The target was a DUF2147 domain-containing protein from unclassified Candidatus Rokubacteria.

Target sequence: MSMIGASLVVLLGLTAGSAQQPTVDGTWEGTWATGGSRGGLVLRLTQSGERVWGTYDVDGGPAGTLRGLLVKGTLKDDDLTLAGHGRTLFEGRVRGETIVGSYRATKTFKEFYVRRR

Starting minibinder sequence: MKKENYNVFFDEDPPEPQVVAEDENGKEYPFPMSEFQEALDSVKLGEVKTVEVEYKGVKFLALVAVMQIGEPPARNIGFIRLN

All structures and mutational effects described here were computed, and none was measured experimentally.

The first design carried Pro14Ala, in a binder loop where the proline made no persistent contact with the target. Predicted binding was much weaker than for the starting sequence, which remained the baseline. No reliable complex was obtained. The contacts did not explain this, although the rigid proline ring may have helped to shape the binder.

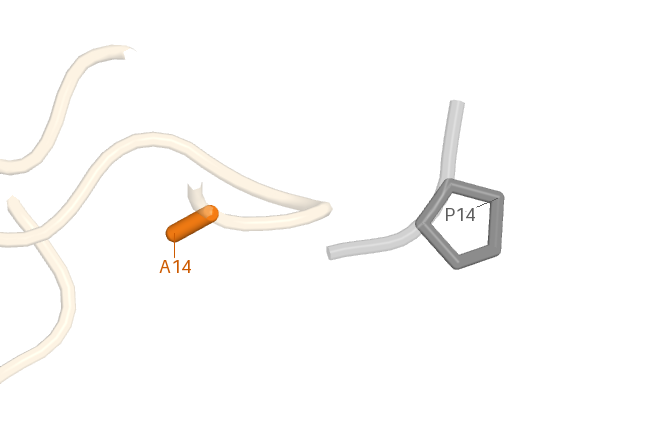
Pro14Ala overlaid on the baseline pose, with the old side chain gray and the new one orange; target residues, blue in the close-ups, are too distant to appear. Dashes in these pictures mark polar contacts in a single prediction; only those that persist from model to model count as bonds in the text.

Pro73Leu replaced another loop proline that had no lasting target contact. The mutation was expected to reduce affinity sharply, and the binder could not be placed with confidence. Any effect was presumably indirect, perhaps through loop conformation.

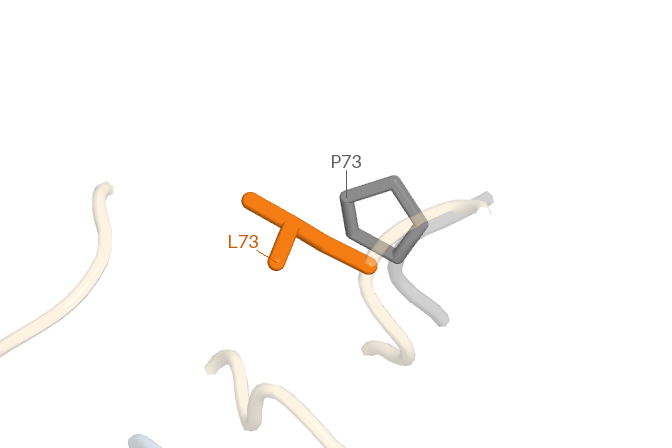
Pro73Leu overlaid on the baseline pose, with no target residue near enough to draw.

Leu45Ser altered a binder loop residue that lay against target Arg67. Predicted binding fell steeply, and no dependable binding mode emerged. Leucine can cover the aliphatic part of an arginine side chain, a role for which serine was probably too small and polar.

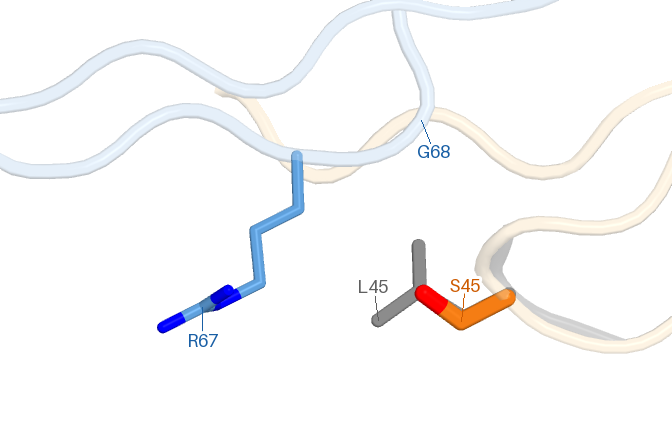
Leu45Ser with target Arg67 and Gly68.

The next design combined Leu63Ile and Ile69Gln. Binder Leu63, in a strand, contacted target Trp53, Leu70 and Lys72, while binder Ile69, in a loop, touched target Leu66. The pair was expected to reduce affinity greatly and left the pose uncertain. Altered branching at position 63 or added polarity at position 69 could have disturbed nonpolar packing, but their effects could not be separated.

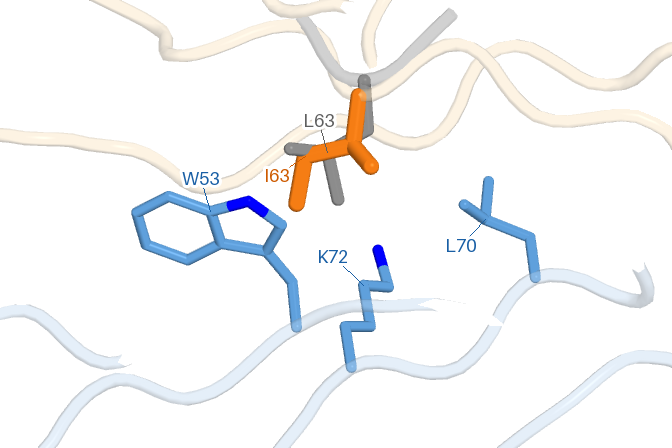
Leu63Ile overlaid on the baseline pose, with target Trp53, Leu70 and Lys72.

Ile69Gln was also paired with Leu82Asp. Binder Ile69 adjoined target Leu66, and the loop residue Leu82 rested against target Arg51 and hydrogen bonded to it through the backbone. Predicted binding was far weaker, with no credible complex. Aspartate might in principle pair with arginine, but this design exchanged two hydrophobic contact residues for polar ones, and either could have been responsible.

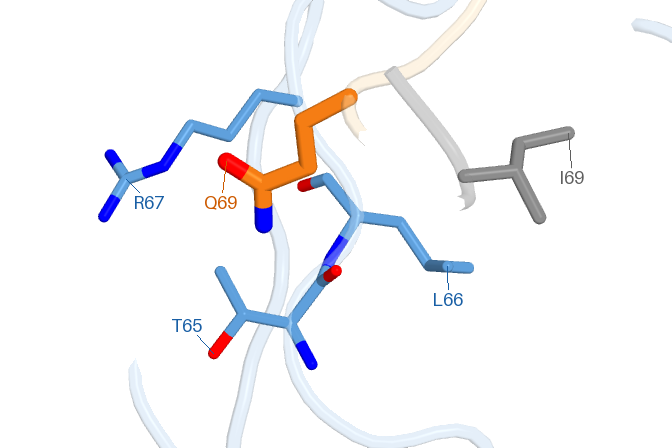
Ile69Gln overlaid on the baseline pose, with target Thr65, Leu66 and Arg67.

Glu4Leu changed a residue in the binder's N-terminal loop that contacted target His85. A large reduction in affinity was predicted, and the binder's placement was unresolved. A polar or acidic side chain may suit this histidine better than a purely hydrophobic one.

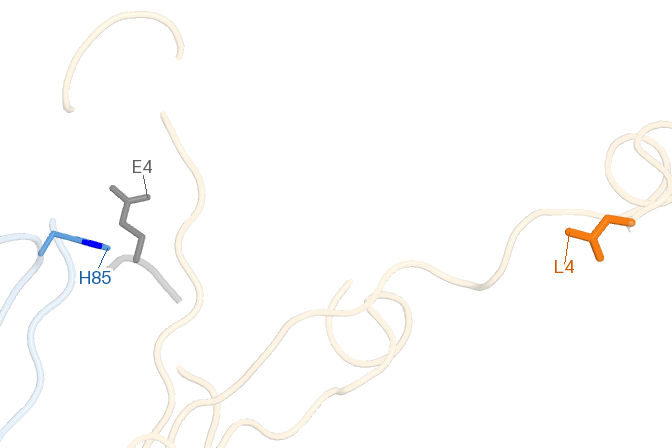
Glu4Leu overlaid on the baseline pose, with target His85.

Glu4Gly and Leu45Ser together replaced binder side chains that met target His85 and Arg67, respectively. Modelled binding was again much weaker, without a trustworthy pose. Leu45Ser had produced such a loss alone, so the design revealed little about glycine at position 4.

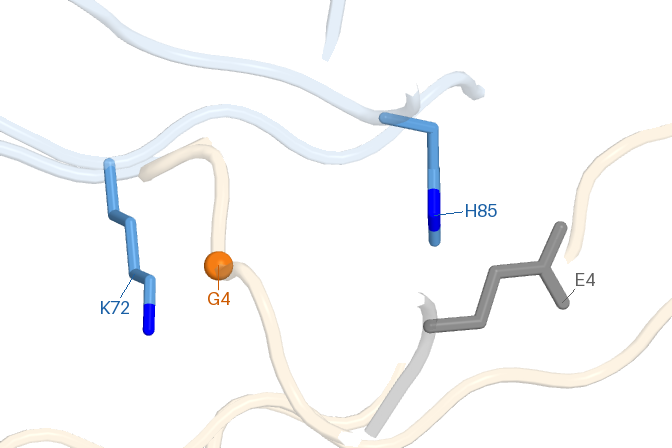
Glu4Gly overlaid on the baseline pose, with target Lys72 and His85.

Met67Glu and Ile69Leu were introduced together. Binder Met67, in a strand, touched target Leu69, and binder Ile69 touched target Leu66. Predicted binding was much stronger, and this design became the baseline. Glu67 contacted target Gly68, Leu69 and His85 and formed hydrogen bonds to His85 and the backbone of target Leu70. Binder Leu69 now lay against target Leu69, and binder Gln68 gained packing against target Arg67. The carboxylate plausibly added polar anchoring while the leucine preserved a hydrophobic contact, but neither mutation could be credited alone.

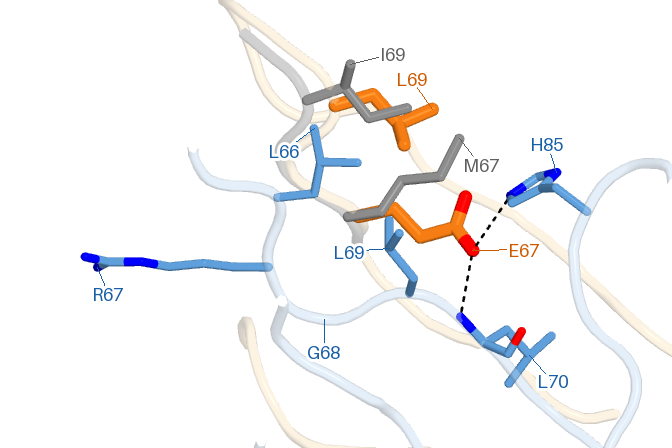
Met67Glu and Ile69Leu with target Leu66, Arg67, Gly68, Leu69, Leu70 and His85.

Gln68Arg changed the binder strand residue that lay alongside target Arg67 and shared a backbone-to-backbone hydrogen bond with it. The mutation was expected to reduce affinity substantially, and no well-defined complex resulted. Arginine could have made the same backbone bond, so repulsion between the two positive side chains was a likelier cause.

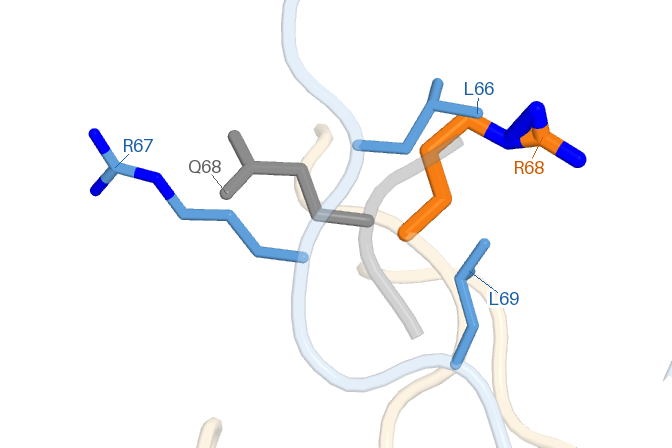
Gln68Arg overlaid on the baseline pose, with target Leu66, Arg67 and Leu69.

Glu67Leu replaced the binder glutamate that touched target Gly68 and Leu69 and hydrogen bonded to His85 and the Leu70 backbone. Predicted binding was far weaker, and the pose became unreliable. A leucine side chain cannot accept hydrogen bonds, which suggested that these polar contacts helped to position the binder.

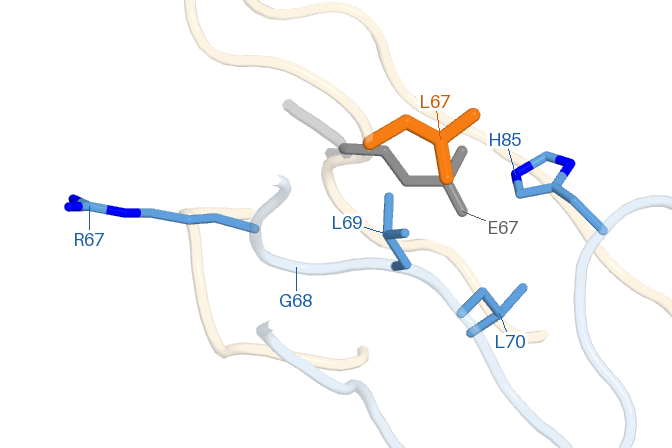
Glu67Leu overlaid on the baseline pose, with target Arg67, Gly68, Leu69, Leu70 and His85.

Glu47Gln neutralized a binder loop residue that only grazed target Thr55. This was expected to reduce affinity markedly and gave no convincing complex. So slight a contact did not account for the result, although negative charge may have been useful near a target surface rich in arginine and lysine.

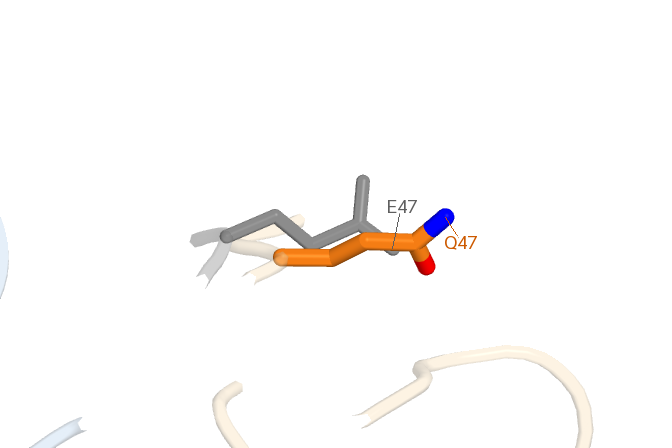
Glu47Gln overlaid on the baseline pose, with no target residue within drawing range.

Pro17Gly replaced a binder loop proline that had no stable contact with the target. Predicted binding was stronger, and the mutation was carried into the baseline. Gly17 also stayed clear of the target. Elsewhere, binder Ile80 gained a contact with target Arg51, while binder Glu67 lost its packing and hydrogen bond with target His85. A more flexible loop may have let the binder settle differently, but the contacts offered no clear explanation.

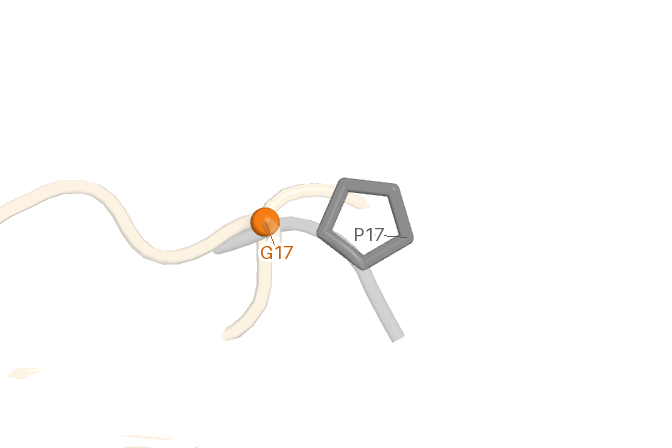
Pro17Gly, with no target residue close enough to show.

Leu69Ala shortened the binder side chain that rested against target Leu69. Predicted binding dropped sharply, and no secure pose was found. A methyl group was probably too small to maintain this hydrophobic contact, consistent with the earlier designs that docked with isoleucine or leucine here.

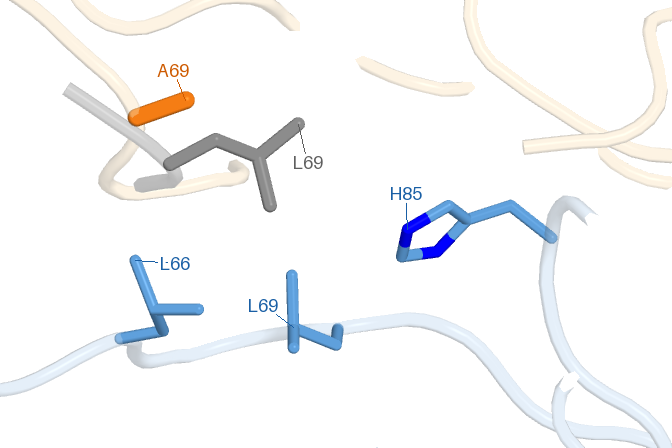
Leu69Ala with target Leu66, Leu69 and His85.

Leu63Asp placed a carboxylate where the binder leucine met target Trp53, Leu70 and Lys72. The expected reduction in affinity was large, and the complex could not be modelled reliably. Despite the nearby lysine, burying a charge against tryptophan and leucine was probably costly.

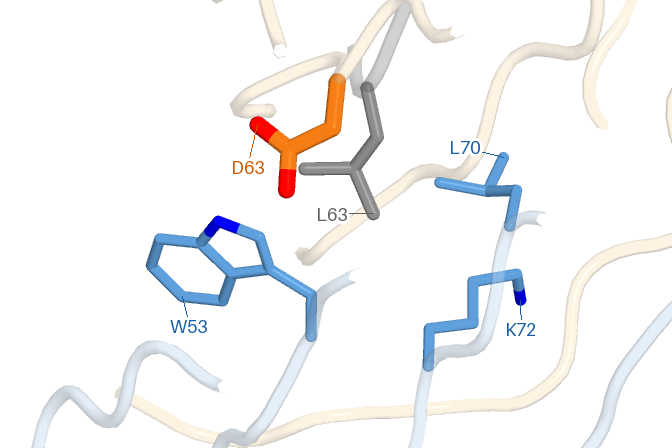
Leu63Asp overlaid on the baseline pose, with target Trp53, Leu70 and Lys72.

Phe79Gln altered a binder strand residue whose backbone hydrogen bonded to target Lys72. Predicted binding was much weaker, with no dependable placement of the binder. Glutamine retains the same backbone groups, so the contact did not explain the loss. The aromatic ring may instead have supported the binder's own fold.

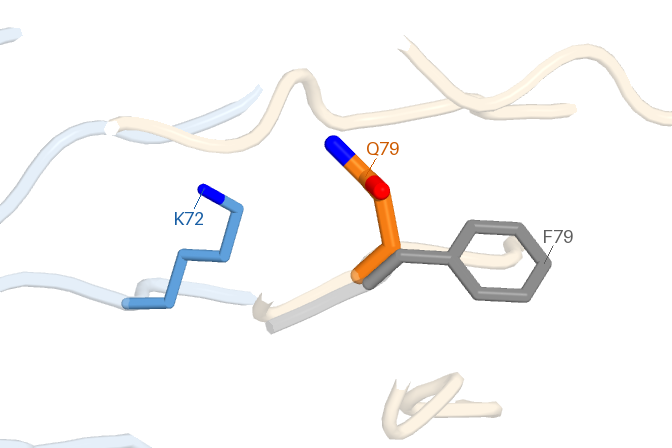
Phe79Gln with target Lys72.

Leu63Gln put a neutral amide in place of the binder leucine contacting target Trp53, Leu70 and Lys72. It was expected to reduce affinity severely and left the binding mode undetermined. Together with Leu63Asp, this suggested that the patch disfavored polar side chains whether or not they were charged.

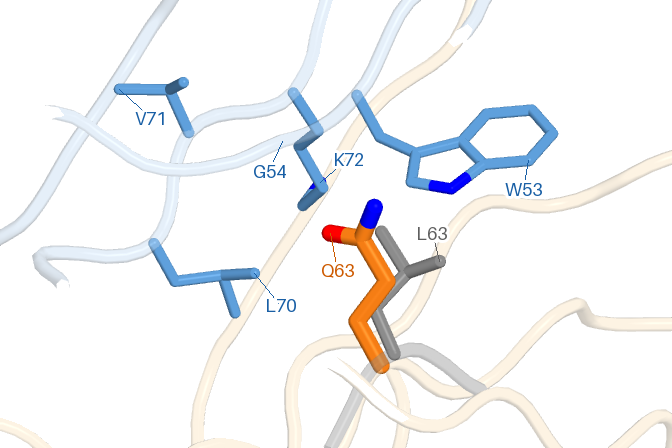
Leu63Gln overlaid on the baseline pose, with target Trp53, Gly54, Leu70, Val71 and Lys72.

Glu67Val changed the binder residue that, in this baseline, touched target Gly68 and Leu69 and hydrogen bonded to the Leu70 backbone. Predicted binding was weaker, though the drop was less severe than with Glu67Leu. Val67 kept only the contact with target Leu69. Binder Tyr6 gained contacts with target Leu70 and Gly84 and a hydrogen bond to the Ala83 backbone, but binder Val48 lost target Trp53 and binder Ile80 lost target Arg51. As with leucine, the missing hydrogen bond acceptor was a likely cause.

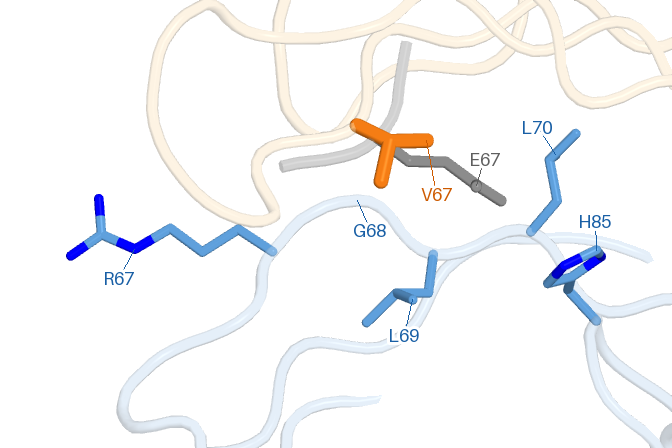
Glu67Val with target Arg67, Gly68, Leu69, Leu70 and His85.

Gln18Glu added a negative charge at a binder strand position with no sustained target contact. The mutation was expected to enhance affinity and was retained. Glu18 made no steady contact either, but binder Met1 now touched target Arg87, binder Tyr6 touched target Leu70, and the backbone of binder Glu4 hydrogen bonded to target Lys72. Long-range attraction to the basic site was a possible reason, which the contacts could not establish.

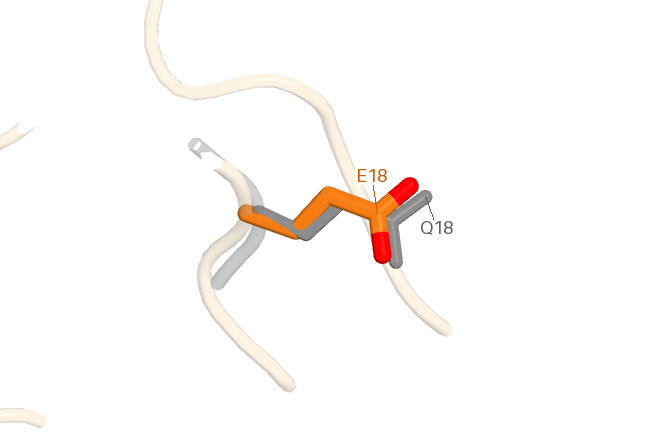
Gln18Glu, with no target residue near enough to be included.

The best design overall carried Pro17Gly, Gln18Glu, Met67Glu and Ile69Leu. Its predicted binding was much stronger than that of the starting sequence, and its interface was modelled with confidence.

Final sequence: MKKENYNVFFDEDPPEGEVVAEDENGKEYPFPMSEFQEALDSVKLGEVKTVEVEYKGVKFLALVAVEQLGEPPARNIGFIRLN

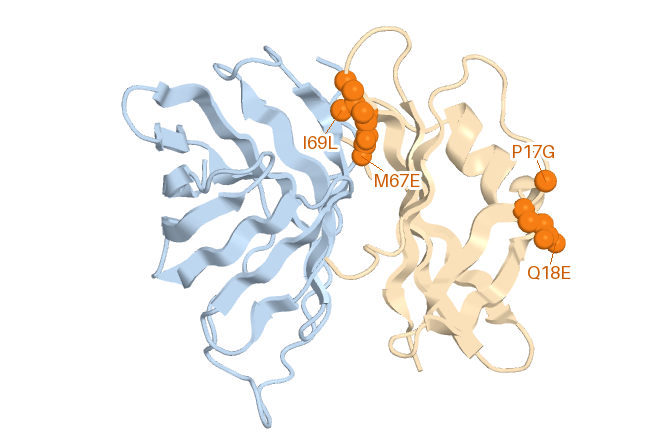
The whole final complex, with the target pale blue, the binder pale orange and side chains that differ from the start shown as orange spheres.

Overall, the predictions favored a hydrophobic core on the target's strands. Binder Val48, Thr50, Leu61, Leu63 and Ile80 covered target Trp53, with Leu63 also reaching Leu70 and Lys72. Leucine was preferred at binder position 45, against target Arg67, and at position 69, against target Leu69. Binder Tyr6 spanned target Leu70, Lys72 and Ala83 to His85, although it was never mutated.

Around this core, the models favored glutamate at binder position 67, which in the final complex hydrogen bonded to both the target Leu70 backbone and His85. Glutamate was also preferred at position 4, beside His85, and neutral glutamine at position 68. Backbone hydrogen bonds tied binder Gly46 to target Thr55, Gln68 to Arg67, Phe79 to Lys72, and Arg81 and Leu82 to Arg51.

The predictions argued against polar residues at binder position 63, small ones at 45 and 69, leucine or valine at 67, and positive charge facing target Arg67. Acidic residues were favored at the peripheral positions 18 and 47, but not in the hydrophobic core. Binder Pro14, Pro73 and Phe79 were best left in place despite making no steady side-chain contact with the target, whereas position 17 favored glycine over proline.